# A nanobody against an AraC effector-binding domain

The target is an AraC effector-binding domain-containing protein from Eubacteriales, possibly just one domain of it: MWCTTYLKGIKELTATKKYDIQEKDLPEIPVYSIRKKIIEIPDELANLINTVFEEIISRGGNCSGSPILLYYKDVEFNTMEVDLEVALPVKDNALFNKVLPPVHAVSVIEHLDSNSNLEGAYTALYAWMKSNGYHPAYPIREIYSTDPQAISPEQLLVEIIIPLKREHD

The starting binder is a nanobody: QVQLAETGGGLVQPGGARTLSCAASESISDLNGMGWYRQAPGKPRELVAEIYKLGVLRYGDSLKGRFTISRDNAANTVNLQMNNLAPEDTALYYCNALLLLRVKFYEYWGQGTQVTVSS

In silico complex, binder last:
């Protein structure tokens, strides 16, 4: 029953929504980051983001891009506790504490609003990887940006990026 | 959608003191940072002071010790205390604010208030 329900959900999602899945190479990114186990609710996420941001500010720096959320295992949609790393790109190399490596990855861009979740997008990415002979490598990245067609600031774009590892290499 | 209103500008004597206030349309406890910048004619806008939600403070390099930023949660204002003012402090002073919505920071600016230090 569980497997049948899950497979039915995948089939319905791929039949009713088409994801524009992109395979690409990404460059290294100098960041300042903090990794912490949190309950993934708005207040705890905001506090971790503010902590990373204010560390950069206290060191005399400025951020150069959107926050990057890093997940070191498959995203689970039925749990709230998460081992999360928040990374903010920095312009000055003297301010970074980590360099995100270059990766070969698969990605999709999803619209996020108050009623959205990412389960469908992740399901499509994992199905694509299985069909193409890949396993996920970690961390998985979520990069948030402004939706140019947004009518409110709560409407965002998220790019989900899963680094790829060959099954047979 | 954060609106900012500066008050407290005007003419002041050299060596004098002045407090600028910035009122926000949102509760300042919900904002992730607020600050003051200034721009003199023909010069770039420069940092005066910033105060962030978790308590970090930042001051412009040339202003350390004379200027103090603080929050007044009851009045819903961020205030800039300016002491020992000199003609070099003559500028248009802007309030700014930083708001985190979900995972993205948004920046907002006031219209500015003129401070003029005359001899």
């Amino acid at each position: 029953m569980w497997c049948t329900t899950y497979l039915k959900g995948i089939k319905e999602l791929t039949a009713t929504k088409k994801y524009d899945i992109q395979e690409k190479d990404l460059p290294e990114i100098p960041v300042y980051s903090i990794r912490k186990k949190i309950i993934e609710i708005p207040d705890e996420l905001a506090n971790l983001i503010n902590t990373v941001f204010e560390e950069i500010i206290s060191r005399g720096g400025n951020c150069s891009g959107s926050p990057i959320l890093l997940y070191y295992k498959d995203v689970e949609f039925n749990t709230m506790e998460v081992d999360l790393e928040v990374a903010l790109p920095v312009k000055d190399n003297a301010l970074f504490n980590k360099v995100l490596p270059p990766v070969h990855a698969v990605s999709v861009i999803e619209h996020l609003d108050s009623n959205s979740n990412l389960e469908g997008a992740y399901t499509a990415l994992y199905a694509w990887m299985k069909s193409n002979g890949y396993h996920p490598a970690y961390p998985i990245r979520e990069i948030y940006s402004t939706d140019p067609q947004a009518i409110s600031p709560e409407q965002l774009l998220v790019e989900i990026i899963i680094p790829l590892k060959r099954e047979h290499d | 959608q954060v609106q900012l209103a500066e008050t407290g500008g005007g003419l002041v004597q050299p060596g004098g003191a002045r407090t600028l206030s910035c009122a926000a349309s949102e509760s300042i406890s919900d904002l992730n940072g607020m600050g003051w910048y200034r721009q003199a004619p023909g010069k770039p806008r420069e940092l005066v002071a910033e105060i962030y939600k978790l308590g970090v403070l930042r001051y412009g390099d040339s202003l350390k010790g004379r200027f103090t930023i603080s929050r007044d949660n009851a009045a819903n204002t961020v205030n800039l205390q300016m002491n020992n003012l000199a003609p070099e402090d003559t500028a248009l002073y802007y309030c700014n604010a930083l708001l985190l919505l979900r995972v993205k920071f948004y920046e907002y600016w006031g219209q500015g208030t003129q401070v003029t230090v005359s001899s």

The site comprises a helical face of the target, from Leu45 to Ser58, together with strand residues around Tyr144 and neighbouring loops. The binder's CDR2 lies against target Glu54 and Ile57, while CDR3 covers the hydrophobic side chains of target Ile49, Phe53, Tyr144 and Leu156. Numbering is sequential along each chain and follows no antibody scheme.

All structures are computed, and every binding outcome is a prediction rather than a measurement. Each variant is built from and compared with the best design so far, called the reference.

## 1. p.Val56Thr/p.Lys104Phe

This pair is predicted to strengthen binding and becomes the reference. In CDR2, Thr56 keeps valine's branched shape and its backbone hydrogen bond to target Glu54, while adding a side-chain hydrogen bond to that residue and packing against target Ile57. In CDR3, Lys104 only grazes the target, whereas Phe104 rests on its Pro67 and Thr146. Either substitution could account for the gain.

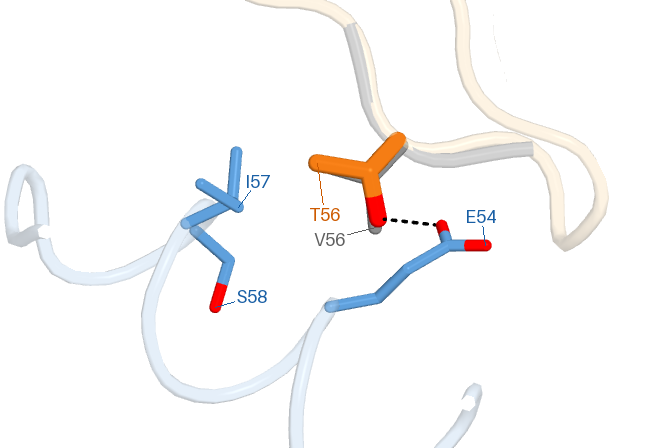
The p.Val56Thr substitution, with the old side chain in gray, the new one in orange, and target Glu54, Ile57 and Ser58 in blue. In every panel, a dashed line is a polar contact in that particular model; only those that persist from model to model count as bonds in the text.

## 2. p.Arg58Ile/p.Leu98Trp

Predicted binding is greatly reduced, and the variant cannot be placed reliably on the target. In the reference, binder Arg58 lies along target Ile57 and hydrogen-bonds to the Gly61 backbone, while binder Leu98 meets target Phe53. Isoleucine cannot supply that bond and tryptophan may crowd the interface, but their effects are not separated.

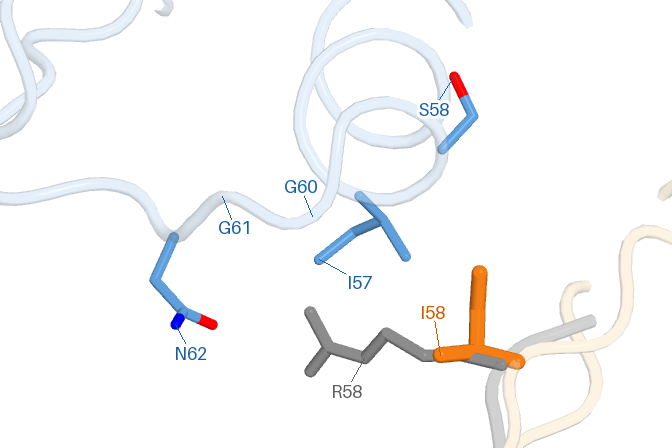
The p.Arg58Ile substitution overlaid on the reference pose, near target Ile57, Gly61 and Asn62.

## 3. p.Leu54Asn/p.Tyr106Thr

These substitutions are predicted to be severely damaging, and no dependable complex emerges. Binder Leu54 ordinarily covers target Asn50, Thr51 and Glu54, and binder Tyr106 both touches target Pro153 and hydrogen-bonds to its backbone. The short polar replacements may fit these surfaces poorly.

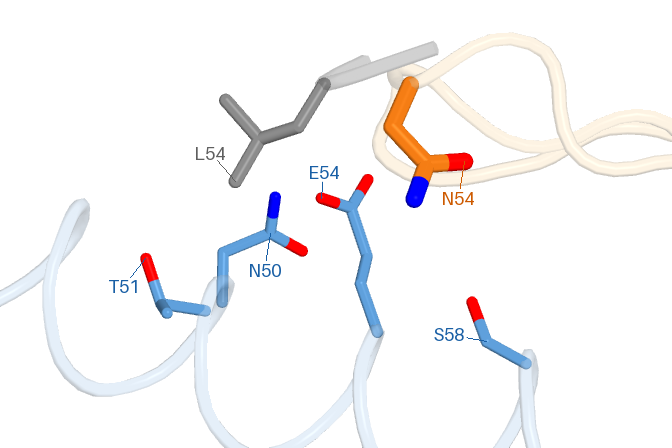
The p.Leu54Asn substitution beside target Asn50, Thr51 and Glu54.

## 4. p.Phe105Gln

This substitution is predicted to be tolerated, but brings no clear gain and is not retained. Binder Phe105 spans target Ile49 and Phe53; glutamine keeps only the Phe53 contact. Meanwhile, binder Val103 reaches target Leu45 and binder Phe104 reaches target Leu156, which may compensate for the missing ring.

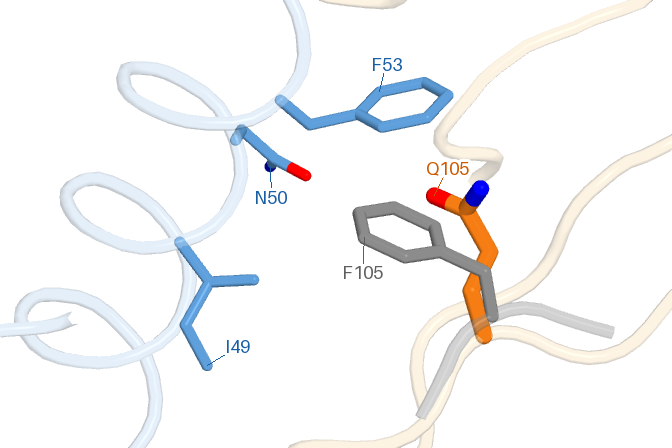
The p.Phe105Gln substitution with target Ile49, Asn50 and Phe53.

## 5. p.Leu54His/p.Leu98Glu/p.Phe104Ile

Computed binding goes down sharply, leaving the binder's position uncertain. Glu98 would put a carboxylate where leucine meets target Phe53, and burying an unpaired charge is generally costly. That is one plausible cause, although the binder's packing at 54 against the helix and at 104 against target Pro67 and Thr146 may also suffer.

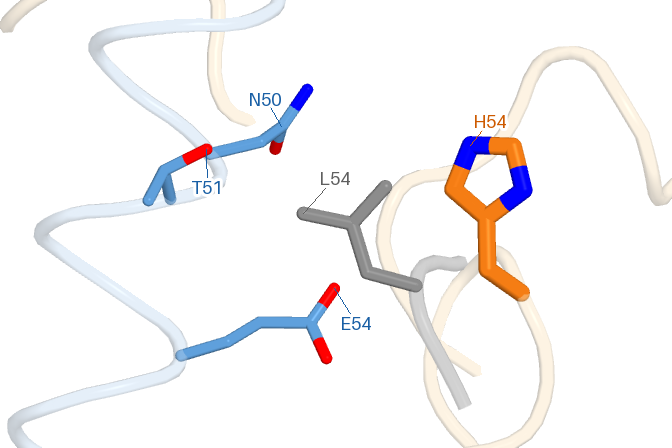
The p.Leu54His substitution overlaid on the reference pose, near target Asn50, Thr51 and Glu54.

## 6. p.Val103Ile

Predicted binding is essentially unchanged, so valine stays. Binder Ile103 preserves the contacts with target Ile49 and Tyr144 and extends to Pro67 and Leu69. This hydrophobic pocket appears to have room for another methyl group without rewarding it.

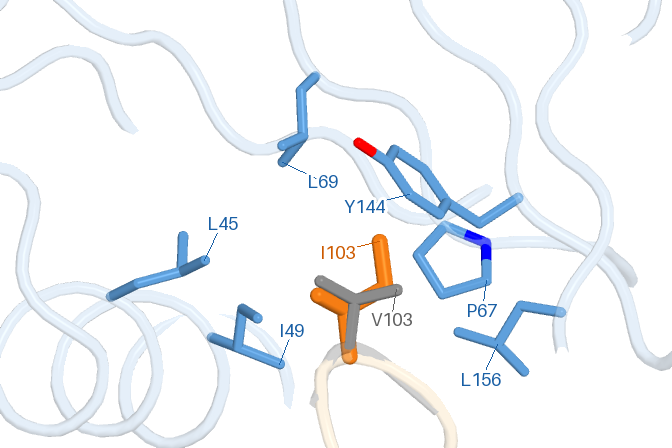
The p.Val103Ile substitution among target Ile49, Pro67, Leu69 and Tyr144.

## 7. p.Tyr52Phe/p.Thr56Val/p.Phe104Thr

The combination is predicted to weaken binding greatly, with no trustworthy bound arrangement. Binder position 56 gives up the hydroxyl that bonds to target Glu54, and 104 loses the ring that meets target Pro67 and Thr146. Phe52 retains the ring that faces the target helix. The changes at 56 and 104 seem chemically more disruptive, though neither is isolated.

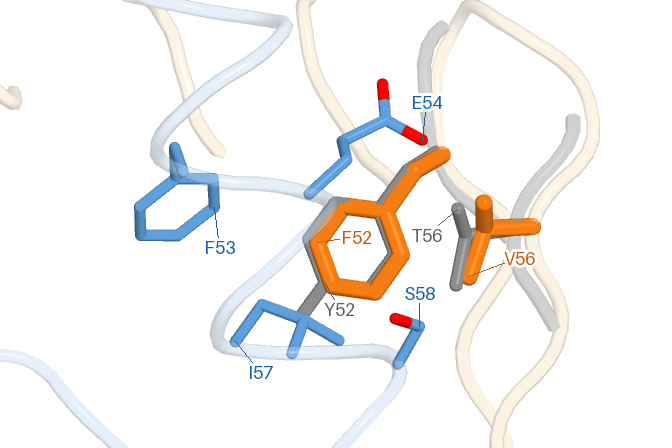
The p.Tyr52Phe/p.Thr56Val substitutions overlaid on the reference pose, with target Phe53, Glu54, Ile57 and Ser58.

## 8. p.Tyr52Phe/p.Val103Phe/p.Phe105Tyr

Computed binding stays about level, and the reference stands. Binder Phe52 touches target Phe53, Glu54 and Ile57 just as tyrosine does. Binder Phe103 adds target Leu45, Leu69 and Leu156 to valine's partners, and binder Tyr105 adds a hydrogen bond to target Asn50. However, binder Arg102 loses its bond to the backbone of target Asp113. The extra bulk fits, with no net benefit.

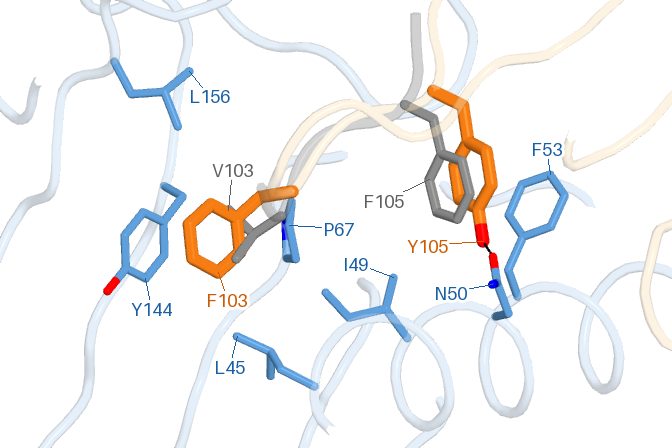
The p.Val103Phe/p.Phe105Tyr substitutions with target Leu45, Ile49, Asn50, Phe53 and Tyr144.

## 9. p.Leu101Pro

This single substitution is predicted to be highly damaging, and the complex is no longer well defined. Binder Leu101 rests against target Pro153 in the reference. Proline has less reach, lacks a backbone NH and restricts backbone rotation, so it may distort CDR3 as well as give up that contact.

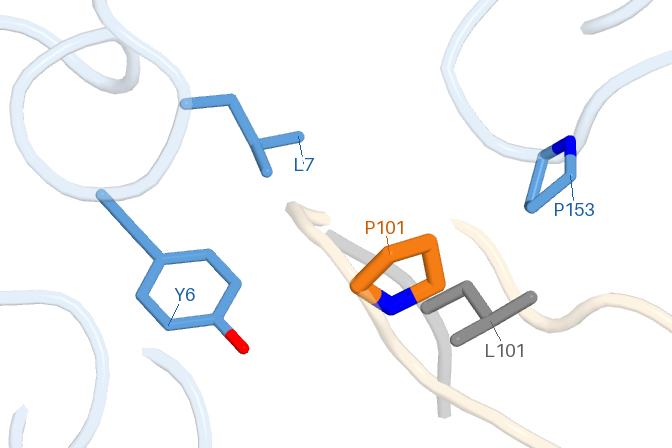
The p.Leu101Pro substitution near target Tyr6, Leu7 and Pro153.

## 10. p.Glu107Ser

Predicted binding is improved, and Ser107 is carried forward. Neither side chain at this CDR3 position touches the target consistently, so direct contacts do not explain the result. Nearby, binder Val103 gains target Pro67 and binder Phe104 gains target Tyr144 and Ser145, while binder Arg102 loses its bond to target Asp113. Removing the charge may let the loop settle differently.

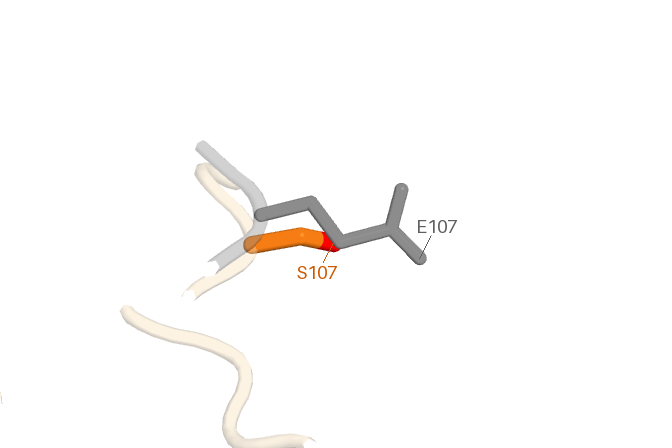
The p.Glu107Ser substitution, with no target residue close enough to be drawn.

## 11. p.Lys53Gln/p.Leu54Met/p.Val103Ala

Computed binding goes down steeply. Binder Ala103 keeps target Tyr144 but no longer reaches Ile49 or Pro67. In CDR2, Met54 loses target Asn50, and Thr56 loses its packing and backbone hydrogen bond with target Glu54. New hydrogen bonds, including one from binder Gln53 to target Asn50, do not compensate. An underfilled pocket at 103 is a plausible contributor.

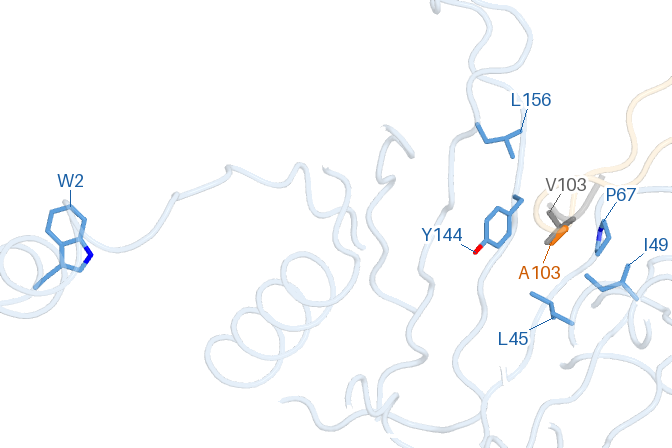
The p.Val103Ala substitution among target Leu45, Ile49, Pro67 and Tyr144.

## 12. p.Tyr52Gln/p.Phe105Gln

Predicted binding is much reduced, and no reliable placement is found. Gln105 alone is tolerated in variant 4, on an earlier reference, which points to Gln52 or to the pairing. Both original binder rings touch target Phe53, and flexible amides in both places may leave it poorly covered.

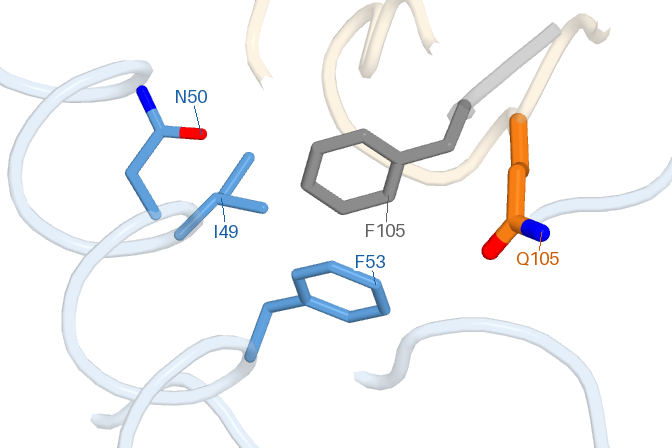
The p.Phe105Gln substitution overlaid on the reference pose, beside target Ile49, Asn50 and Phe53.

## 13. p.Leu100Pro/p.Phe105Tyr/p.Tyr106Leu

This set is predicted to weaken binding severely, and the bound geometry is unresolved. In the reference, binder Leu100 covers target Ala46 and Ile49, and binder Tyr106 meets target Pro153. Since Tyr105 is accommodated in variant 8, suspicion falls on another proline in CDR3, although Leu106 may contribute.

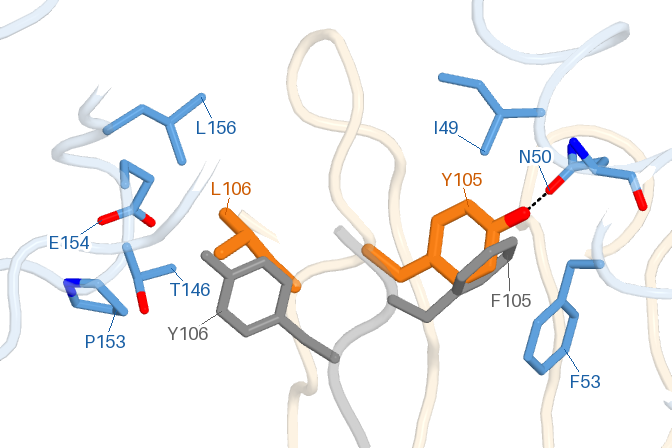
The p.Phe105Tyr/p.Tyr106Leu substitutions with target Ile49, Phe53, Thr146 and Pro153.

## 14. p.Arg102Leu/p.Val103Ile/p.Phe105Ile

Computed binding goes down, though less drastically. Binder Leu102 keeps target Leu156 and picks up Tyr6, but lacks arginine's contacts with target Trp2 and Leu112 and its bond to the Glu154 backbone. Binder Ile105 loses target Ile49, while binder Ile103 again adds target Leu69. Similar contact changes at 105 and 103 are tolerated in variants 4 and 6, suggesting that the loss of arginine matters.

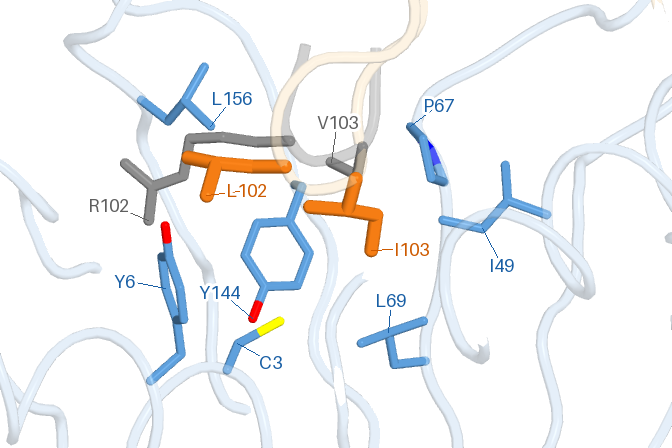
The p.Arg102Leu/p.Val103Ile substitutions with target Tyr6, Ile49, Leu69, Tyr144 and Leu156.

## 15. p.Tyr52Phe/p.Phe104Val

The pair is predicted to be advantageous, and both substitutions enter the reference. Binder Phe52 preserves tyrosine's contacts on the helix. Binder Val104 keeps target Tyr144, Ser145 and Leu156 but releases Pro67 and Thr146. Binder Tyr106 now meets target Thr146, and binder Val103 trades target Pro67 for Leu45. A compact hydrophobic residue at 104 may let its neighbours repack, but its share of the gain is unknown.

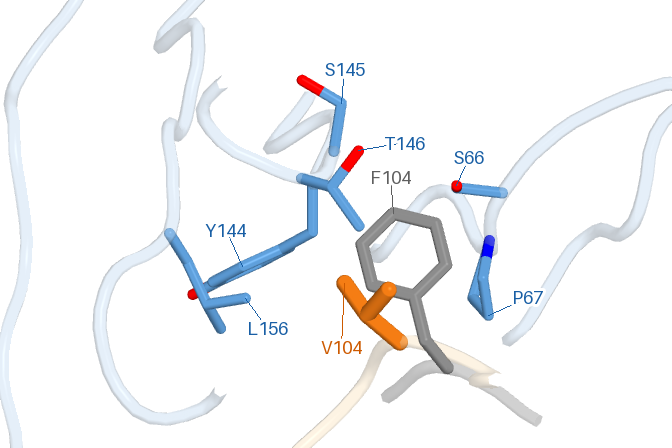
The p.Phe104Val substitution near target Pro67, Tyr144, Ser145, Thr146 and Leu156.

## 16. p.Phe52Asn/p.Tyr106Trp

These changes are predicted to be strongly damaging, and the binder finds no settled position. Asn52 removes the ring lying on target Phe53, Glu54 and Ile57, perhaps without offering a well-placed polar substitute. Trp106 is bulkier than tyrosine and may fit badly beside target Thr146 and Pro153.

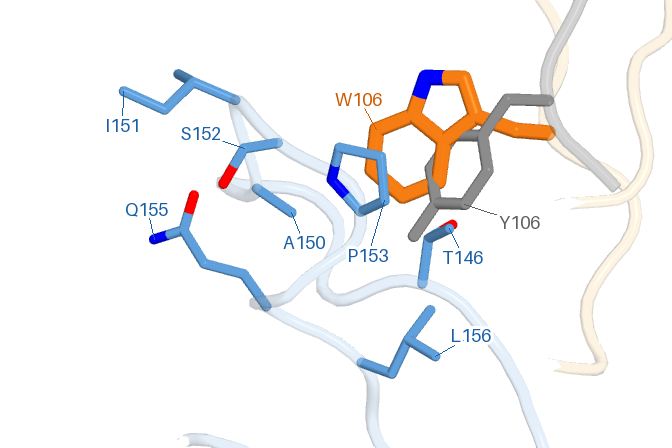
The p.Tyr106Trp substitution beside target Thr146, Ser152 and Pro153.

## 17. p.Gly55Phe/p.Arg58Ser/p.Arg102Trp

Predicted binding is sharply reduced. Binder Ser58 makes none of arginine's contacts with target Ile57, Gly61 and Asn62. Binder Trp102 adds packing against target Leu112 and Tyr144 but forfeits the bond to the Asp113 backbone present in this reference. Binder Phe55, like glycine, only skims target Glu54, and its neighbours Leu54 and Thr56 lose some of their hold on the helix. Extra aromatic surface seems a poor exchange for the arginines' hydrogen bonds.

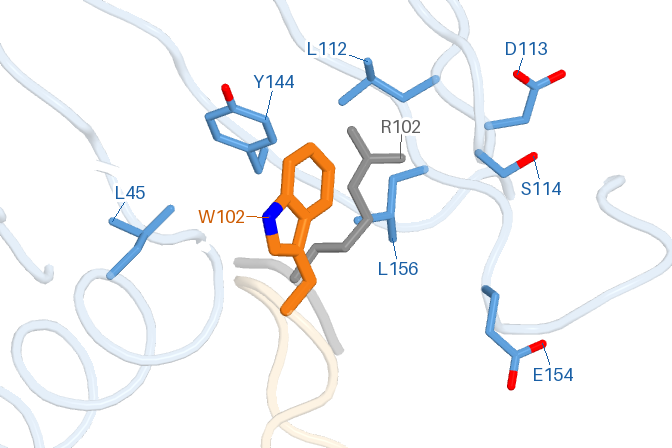
The p.Arg102Trp substitution among target Leu112, Asp113, Tyr144 and Leu156.

## 18. p.Phe52Thr/p.Leu54Arg/p.Tyr106His

Computed binding goes up, and this variant becomes the reference. Binder Thr52 gives up target Phe53 but hydrogen-bonds to Glu54, as binder Thr56 loses its own bonds to that residue. Binder Arg54 still lies along target Thr51 and Glu54 and adds hydrogen bonds to Asn47 and Thr51. Binder His106 makes only glancing contact. The new polar network in CDR2 probably outweighs the losses, although no substitution is tested alone.

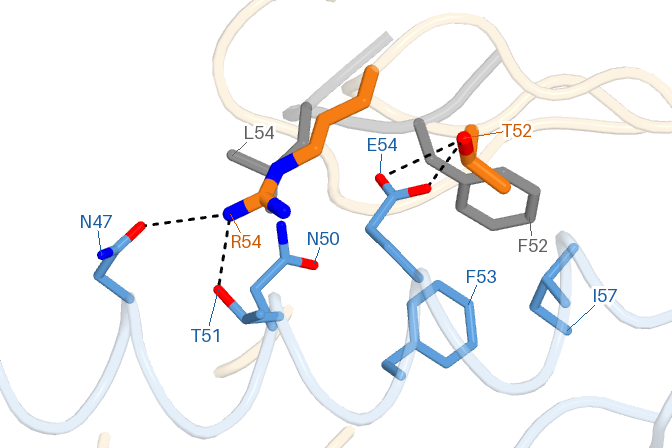
The p.Phe52Thr/p.Leu54Arg substitutions with target Asn47, Thr51, Glu54 and Ile57.

## The resulting design and the target's preferences

Variant 18 is the best overall, with predicted binding greatly improved over the start. It carries p.Tyr52Thr/p.Leu54Arg/p.Val56Thr/p.Lys104Val/p.Tyr106His/p.Glu107Ser.

Its sequence is: QVQLAETGGGLVQPGGARTLSCAASESISDLNGMGWYRQAPGKPRELVAEITKRGTLRYGDSLKGRFTISRDNAANTVNLQMNNLAPEDTALYYCNALLLLRVVFHSYWGQGTQVTVSS

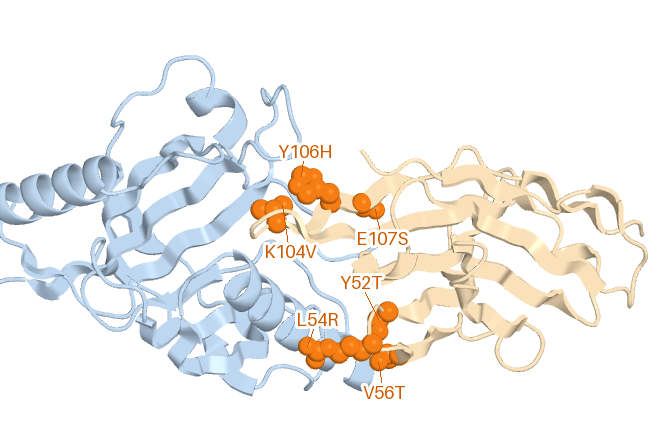
The final complex, with the target in pale blue, the binder in pale orange, and side chains that differ from the start as orange spheres.

In CDR3, the predictions favor a hydrophobic surface. Binder Leu98, Leu100, Val103 and Phe105 cover the patch around target Ile49 and Phe53, Leu101 meets target Pro153, and a compact Val104 lies against the target's strands. Binder position 103 accepts valine or larger hydrophobic residues, and 105 can take glutamine or tyrosine, without gain. Serine is preferred to glutamate at 107, despite making no steady contact.

Along the helix and adjoining loops, the predictions favor side chains that both pack and hydrogen-bond: binder Thr52 and Arg54 around target Glu54 and Thr51, and binder Arg58 and Arg102 reaching the backbone of the target's loops. Position 52 also accepts an aromatic ring, and Thr56 supplies packing against target Ile57 and Ser58.

The clearest thing to avoid is proline at binder position 101, and probably at 100. Evidence from combined substitutions also argues against removing the arginines at 58 and 102, shrinking 103 to alanine, placing charge or great bulk at 98, or putting an amide side chain at 52. Additional contacts alone do not ensure better predicted binding.